# Designing a minibinder for a helical face of a Clp subunit-like protein

The site poses a problem of mixed chemistry. Its helices display aromatic and aliphatic side chains among asparagines and serines, with charged residues nearby. A binder has to cover the nonpolar surface while leaving the polar groups either water or a partner. The target is the putative ATP-dependent Clp protease proteolytic subunit-like protein of Cyanophora paradoxa. All structures and outcomes here are computed predictions, plausible but untested by experiment.

Target sequence: MPIGYPLVKAMDKDRFISYFLINNALLNERVIFLCNYEDATDESIYIGMLLYLESENSQKPVSFYINSSITFPNLCFGLYDTILQIKADIVTICLGLAGGMSSLILAAGTKGQRFALPNSRIMMQEPLIDGGVNGQATDLAIEAKELMDTKEILINLYHERTGQPKPVIEKDLQRPRYFSAQAAKEYGFIDSLLMASNG

Starting binder: MKKKKELVKKIAGDKLTEEETEAFLLPINIFMGMIKKGVDLEKALKLLEKQFKKLGVEDMEKAADKLVEYYIENRDEFFKLLDERN

A model of the two together, with the target as the first chain:
Amino acid sequence: MPIGYPLVKAMDKDRFISYFLINNALLNERVIFLCNYEDATDESIYIGMLLYLESENSQKPVSFYINSSITFPNLCFGLYDTILQIKADIVTICLGLAGGMSSLILAAGTKGQRFALPNSRIMMQEPLIDGGVNGQATDLAIEAKELMDTKEILINLYHERTGQPKPVIEKDLQRPRYFSAQAAKEYGFIDSLLMASNG
Amino acid sequence: MKKKKELVKKIAGDKLTEEETEAFLLPINIFMGMIKKGVDLEKALKLLEKQFKKLGVEDMEKAADKLVEYYIENRDEFFKLLDERN
Repeated sequence: MPIGYPLVKAMDKDRFISYFLINNALLNERVIFLCNYEDATDESIYIGMLLYLESENSQKPVSFYINSSITFPNLCFGLYDTILQIKADIVTICLGLAGGMSSLILAAGTKGQRFALPNSRIMMQEPLIDGGVNGQATDLAIEAKELMDTKEILINLYHERTGQPKPVIEKDLQRPRYFSAQAAKEYGFIDSLLMASNG
Repeated sequence: MKKKKELVKKIAGDKLTEEETEAFLLPINIFMGMIKKGVDLEKALKLLEKQFKKLGVEDMEKAADKLVEYYIENRDEFFKLLDERN
């Protein structure tokens, strides 16, 4: 084992056990909750959950519940691609907030099966640079170019999933824009609101 | 499901509680899904290792390391043990 292995954030044992028990129980029901999304390890876990459910049954839907924000776009593209490659239908449901790149993941659900609860909010915002900026001036220029290239990719993906014209999406990515569930439906993030059924 | 719990006990030892044993089913399920869908073995094992090291749970890190070693040494037996559905 190498000396000086980087420090990682520790979690106490009880929280660790609870995390795995809950997610395993959810997977038995083909349910994934996207509510803690801070780094590439989190993305890989959600990708792994999708691949597991697909391997178990590619004909049954997967329910993907969303209540989170994703600020850094490079943390979502693998998950986005996986959602679109899975043969199983992906039902996406916004529970409270689908902020930043979570709004793209919400829109990536199977067309016709993208939902939000009535009081939920969907938010678009300009992508941020992961982890801040450091180093020489040439490094800063490289990072700025990468961000601009990433923004162009995001505009294309939002266009494909929402149907909104690229100039509209580009304008809406310049500052935070919040949508009610109904406005998100009209914009093209979701297909229907989930309402309580009549008894 | 019982057979996966028995694998966890073989790899991680007798000292795990029932809750700890059941918690390990998540990483096993994720690993199986990755391998069945053609993710490279080394990449799948590195994800498991990073997950447990990031969380800092020492006993479960040791068990994850043993799972990796067991899979590498016993690939065919590993899938036979875990692919039987009950």

The 86-residue binder meets the target mainly through helices 2 and 3. Each mutant is made from, and compared with, the best design so far, called the parent.

## D83K

This edit reverses the charge of binder D83, a helix 5 residue with no lasting contact with the target. It is predicted to be damaging, and the parent stays. The mutant cannot be placed reliably on the target, and the contacts do not explain why.

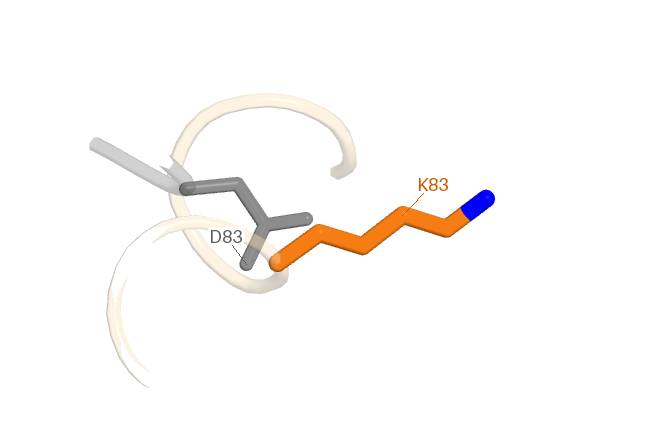
Binder edit D83K, with the old side chain in gray and the new in orange; target residues, blue in close-ups, are too distant to appear here. Only one of the repeated predictions is pictured each time, with dashes for its possible hydrogen bonds; the text goes by what most predictions agree on, which may be fewer bonds.

## N29S/I30V/K54N

On binder helix 2, N29 hydrogen-bonds to target N24 and rests against Y52, while binder I30 covers target G48 and M49. Binder K54, on helix 3, forms salt bridges with target D39 and D42 and touches T41.

Predicted affinity falls, and the edits are dropped. No dependable binding mode emerges. Each side chain gets shorter and may no longer reach its partners, but the effects cannot be separated.

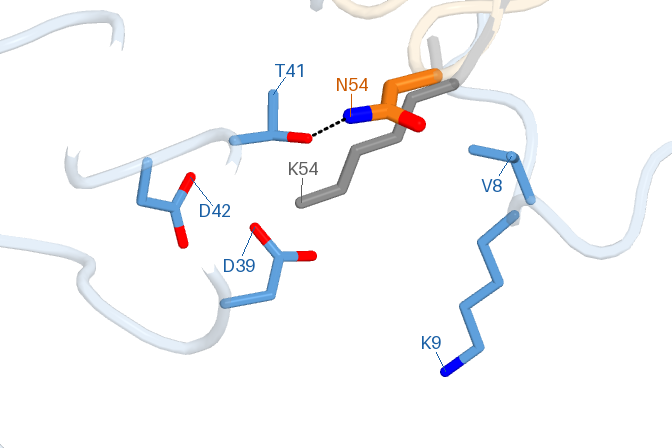
Binder edit K54N, with target V8, K9, D39, T41 and D42.

## L26F/N29I/Q51M

Binder L26, on helix 2, lies among target F20, N23, N24 and L27. Binder N29 meets target N24 and Y52, and Q51, on binder helix 3, leans on target F20 and I45.

The result is a large predicted gain, and this mutant becomes the parent. Binder F26 keeps the leucine's partners and also reaches target I45 and M49. Binder I29 gives up the hydrogen bond but stays on target Y52, and M51 retains the glutamine's neighbours. Elsewhere, binder K54, L82 and N86 pick up target F16, Y52 and N28, respectively. Fuller, less polar coverage of the hydrophobic surface probably helps, though no single edit can take the credit.

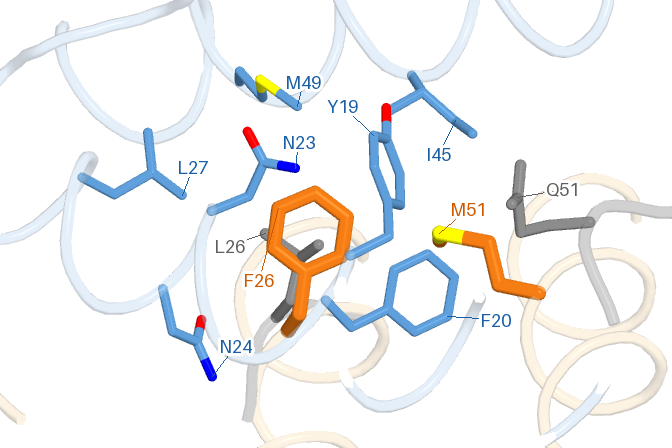
Binder edits L26F/Q51M, with target Y19, F20, N23, N24, L27, I45 and M49.

## L25I

Binder L25, on helix 2, only grazes target N24. Exchanging it for its isomer brings a large predicted loss, so leucine stays. The modelled complex becomes uncertain, which so marginal a contact does not explain. Isoleucine branches nearer the backbone and may disturb the helix in this particular parent.

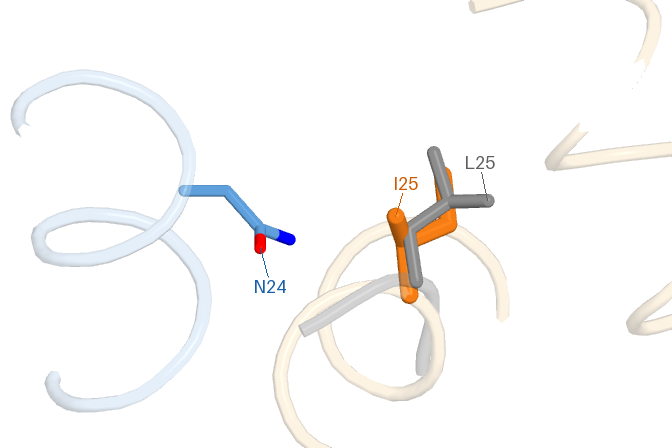
Binder edit L25I beside target N24.

## E22Q/D83K

Binder E22, on helix 2, brushes target L21 and N24, while binder D83 has no regular partner on the target. Replacing both acids is predicted to be advantageous, and both edits carry forward.

Binder Q22 settles against target L21, and K83 hydrogen-bonds to the backbone of target E56. In the binder's tail, R85 gains a salt bridge to target E29 and N86 a hydrogen bond to target N24. A neutral amide may suit the leucine's surroundings better than a carboxylate. Since D83K alone is a predicted loss in the starting design, the gain could come from E22Q or from the lysine's changed context.

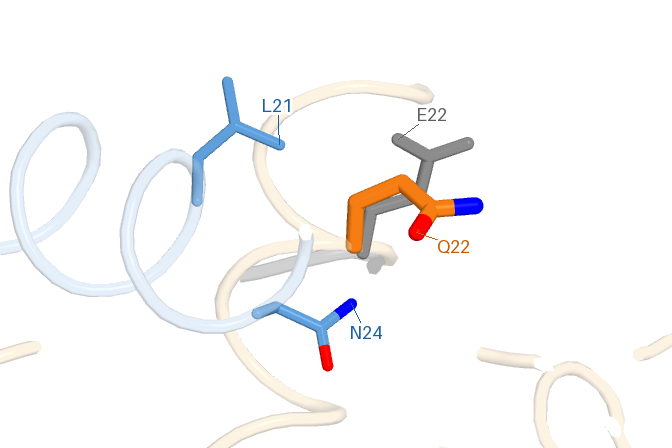
Binder edit E22Q, with target L21 and N24.

## L82I

Near the end of helix 5, binder L82 rests on target Y52. With isoleucine here, predicted affinity rises, giving a new parent.

Binder I82 keeps target Y52 and adds S55 and E56. Binder K4 gains a hydrogen bond to target Y52, while binder K37 loses touch with target E54. As the two side chains are equal in size, the likely benefit is a shape that better matches this end of the target helix.

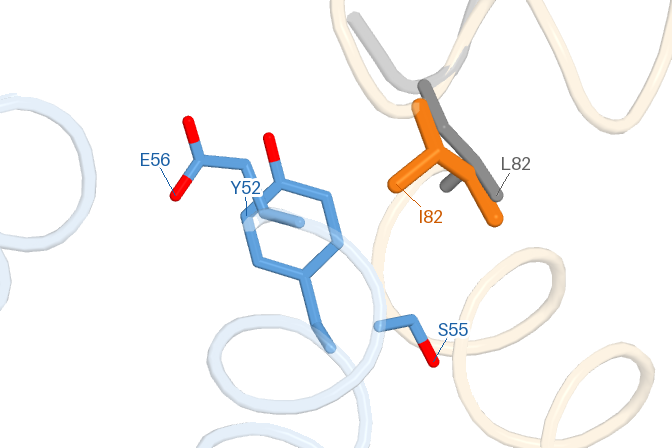
Binder edit L82I, with target Y52, S55 and E56.

## M34R

Binder M34, on helix 2, lies over target G48. Arginine is predicted to be severely damaging and is not kept. The mutant finds no convincing position on the target. Glycine leaves room for a close approach to the helix, and a bulky charged group there probably sheds water without finding a countercharge.

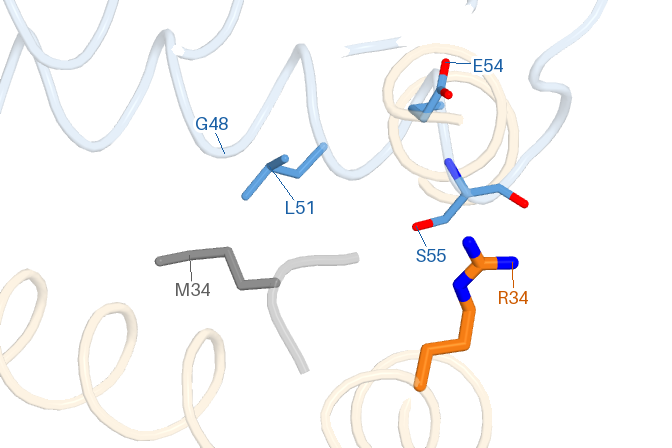
Binder edit M34R overlaid on the parent's pose, with target G48, L51, E54 and S55.

## N86T

The binder's last residue, N86, hydrogen-bonds to target N24 and Y52, sits against N24 and N28, and bonds to N28 through its own backbone. Predicted affinity falls steeply with threonine, and the parent stands.

Binder T86 holds no persistent target contact. The hydrogen bonds from binder K4 to target Y52 and binder Q22 to target N24 also go, as does binder I82's contact with target S55, although binder E20 gains target K13 and I17. The asparagine amide appears to anchor the tail in a way that a short, branched alcohol cannot.

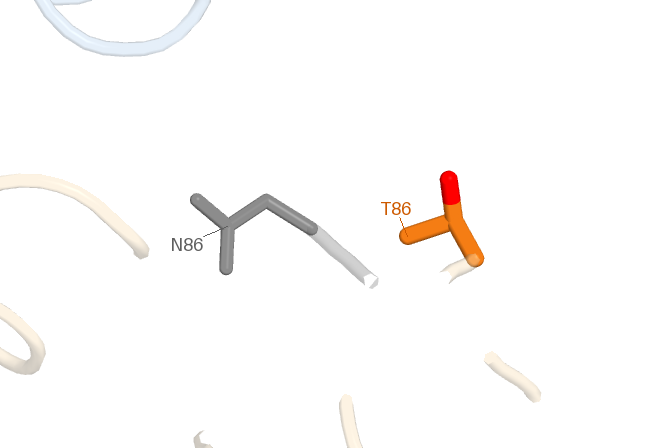
Binder edit N86T, with the parent overlaid on the mutant's pose and no target residue near enough to draw.

## A23G/L47R/E84Y

Binder A23, on helix 2, touches target I17. Binder L47, on helix 3, meets target S44 and I45, and E84 in the binder's tail skims target Y52.

Together the edits give a large predicted loss and are discarded. The bound arrangement is too uncertain to read. Glycine may loosen the helix and arginine may bring charge onto a nonpolar contact, but neither is tested alone, nor is the tyrosine.

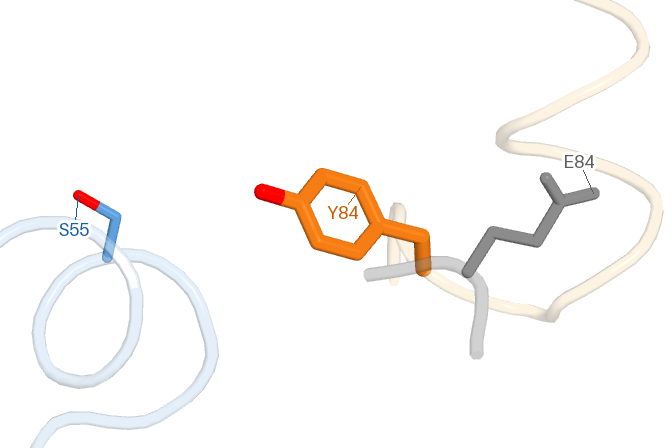
Binder edit E84Y overlaid on the parent's pose, with target S55.

## I30V/G33T/I82A

Binder I30 covers target G48 and M49, and binder G33, a turn further along helix 2, makes a backbone hydrogen bond to target S55. Binder I82 spans target Y52, S55 and E56.

Predicted affinity falls sharply, leaving the parent in place. No trustworthy complex results. Trimming the isoleucines may leave gaps, and threonine may crowd the close approach that glycine allows; their shares are unknown.

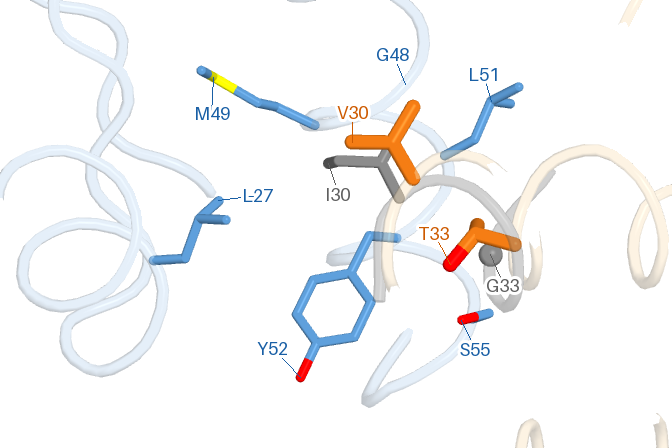
Binder edits I30V/G33T, with target L27, G48, M49, L51, Y52 and S55.

## L55E

Binder L55, on helix 3, nestles against target I17 and F20. Glutamate is predicted to be highly damaging, so leucine is retained. The mutant's placement is unresolved, but a likely cost is burying a carboxylate against hydrocarbon side chains that offer it no hydrogen bonds.

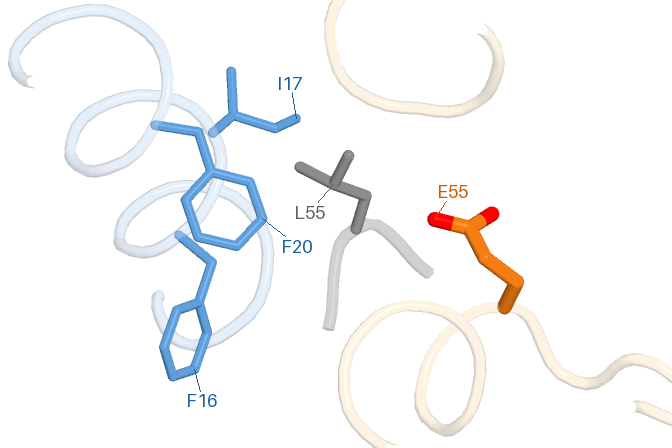
Binder edit L55E overlaid on the parent's pose, with target F16, I17 and F20.

## Q22M

In the parent, binder Q22 lies against target L21 and hydrogen-bonds to target N24. Methionine produces a large predicted loss and is set aside. No clear binding mode remains. Its side chain has similar reach but cannot donate a hydrogen bond, which suggests that the amide matters; the original glutamate also lacks a donor.

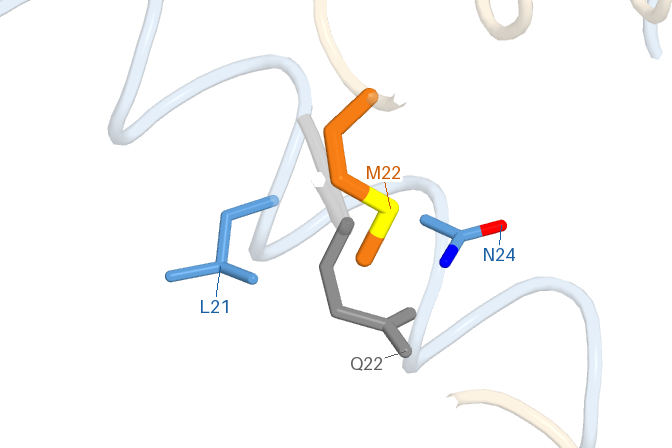
Binder edit Q22M overlaid on the parent's pose, with target L21 and N24.

## L25I/K54W/R75E

Binder L25 makes glancing contact with target N24, and binder K54 now rests on target F16. Binder R75, on helix 5, has no stable target contact. The combination is predicted to be advantageous and becomes the parent.

Binder W54 spreads across target F16, F20, T41 and I45, while binder I25 stays marginal and E75 unengaged. Binder E20 gains a salt bridge to target K13, and binder Q22 and N86 lose their earlier hydrogen bonds to target N24. The broad indole is the likeliest contributor, although it is not isolated. The contacts do not explain why L25I, a large predicted loss alone in an earlier parent, is accommodated here.

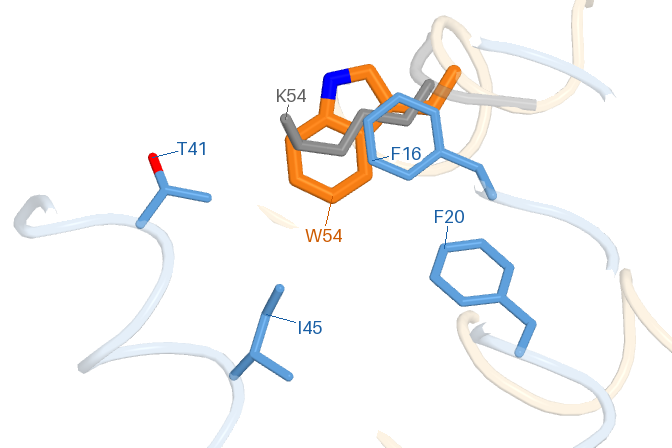
Binder edit K54W, with target F16, F20, T41 and I45.

## N86Q

Binder N86 now hydrogen-bonds to target Y52 and, through its backbone, to target N28. When it is lengthened to glutamine, predicted affinity falls a long way, and asparagine stays. The complex is no longer well defined. Together with N86T, this suggests that the position needs both an amide and a particular reach.

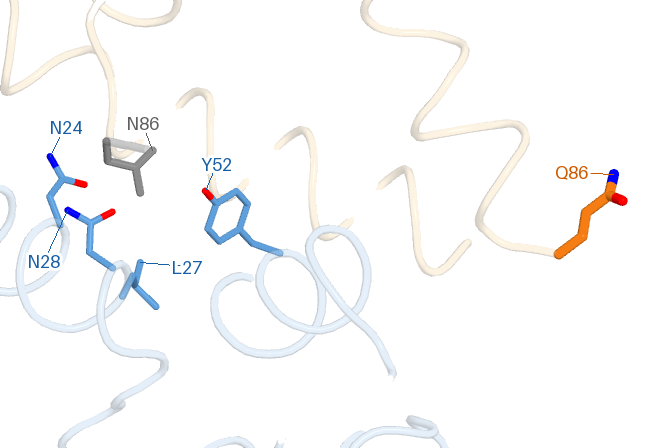
Binder edit N86Q overlaid on the parent's pose, with target N24, L27, N28 and Y52.

## I30Y/E84V

Binder I30 still sits over target G48 and M49, and binder E84 lightly touches target Y52. The pair is a large predicted loss and is not adopted. The mutant has no reliable bound structure. Tyrosine may be too big for this close contact, though valine's effect on the tail cannot be excluded.

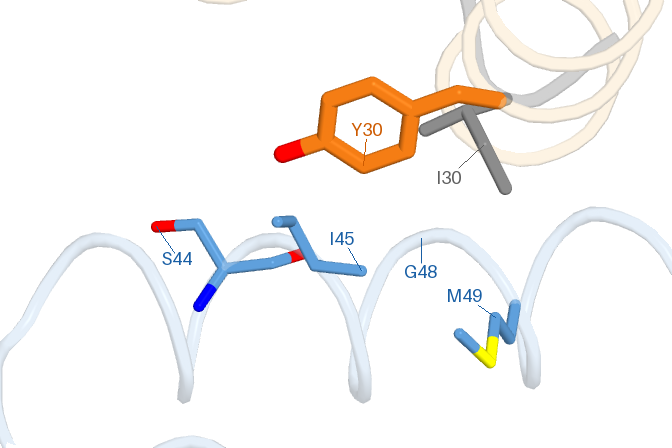
Binder edit I30Y overlaid on the parent's pose, with target S44, I45, G48 and M49.

## E22Q/L25I/L26F/N29I/Q51M/K54W/R75E/L82I/D83K

The best design overall is the L25I/K54W/R75E mutant, with its inherited edits. It represents a large predicted gain over the start, and its interface is modelled with confidence.

Final binder: MKKKKELVKKIAGDKLTEEETQAFIFPIIIFMGMIKKGVDLEKALKLLEKMFKWLGVEDMEKAADKLVEYYIENEDEFFKLIKERN

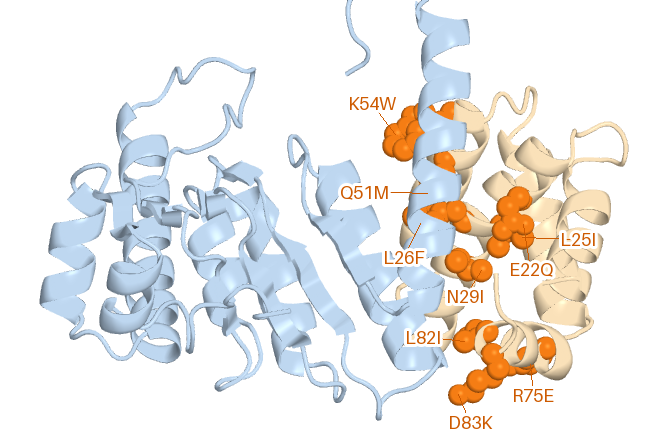
The final complex, with the target pale blue, the binder pale orange and side chains that differ from the start as orange spheres.

## What the predictions favor

The predictions favor a nonpolar centre over target F16, I17, F20, I45, G48 and M49. The binder supplies aromatic F26 and W54 and the hydrophobic chains of I30, M34, L47, M51 and L55, while its I29 and I82 cover target Y52. Single edits support M34, L55 and I82; evidence for the others comes from combinations.

Near target N24 and N28, neutral amides are preferred: glutamine at binder position 22 and specifically asparagine at 86. Charged binder residues fit at the edges, with E20 by target K13 and K83 by the backbone of target E56.

The predictions argue against charge at binder positions 34 and 55, against replacing either amide and, less firmly, against resizing I30 or charging position 47. Peripheral binder positions such as 25 and 83 need rechecking in each new parent, since the same edit appears in both a predicted loss and a predicted gain.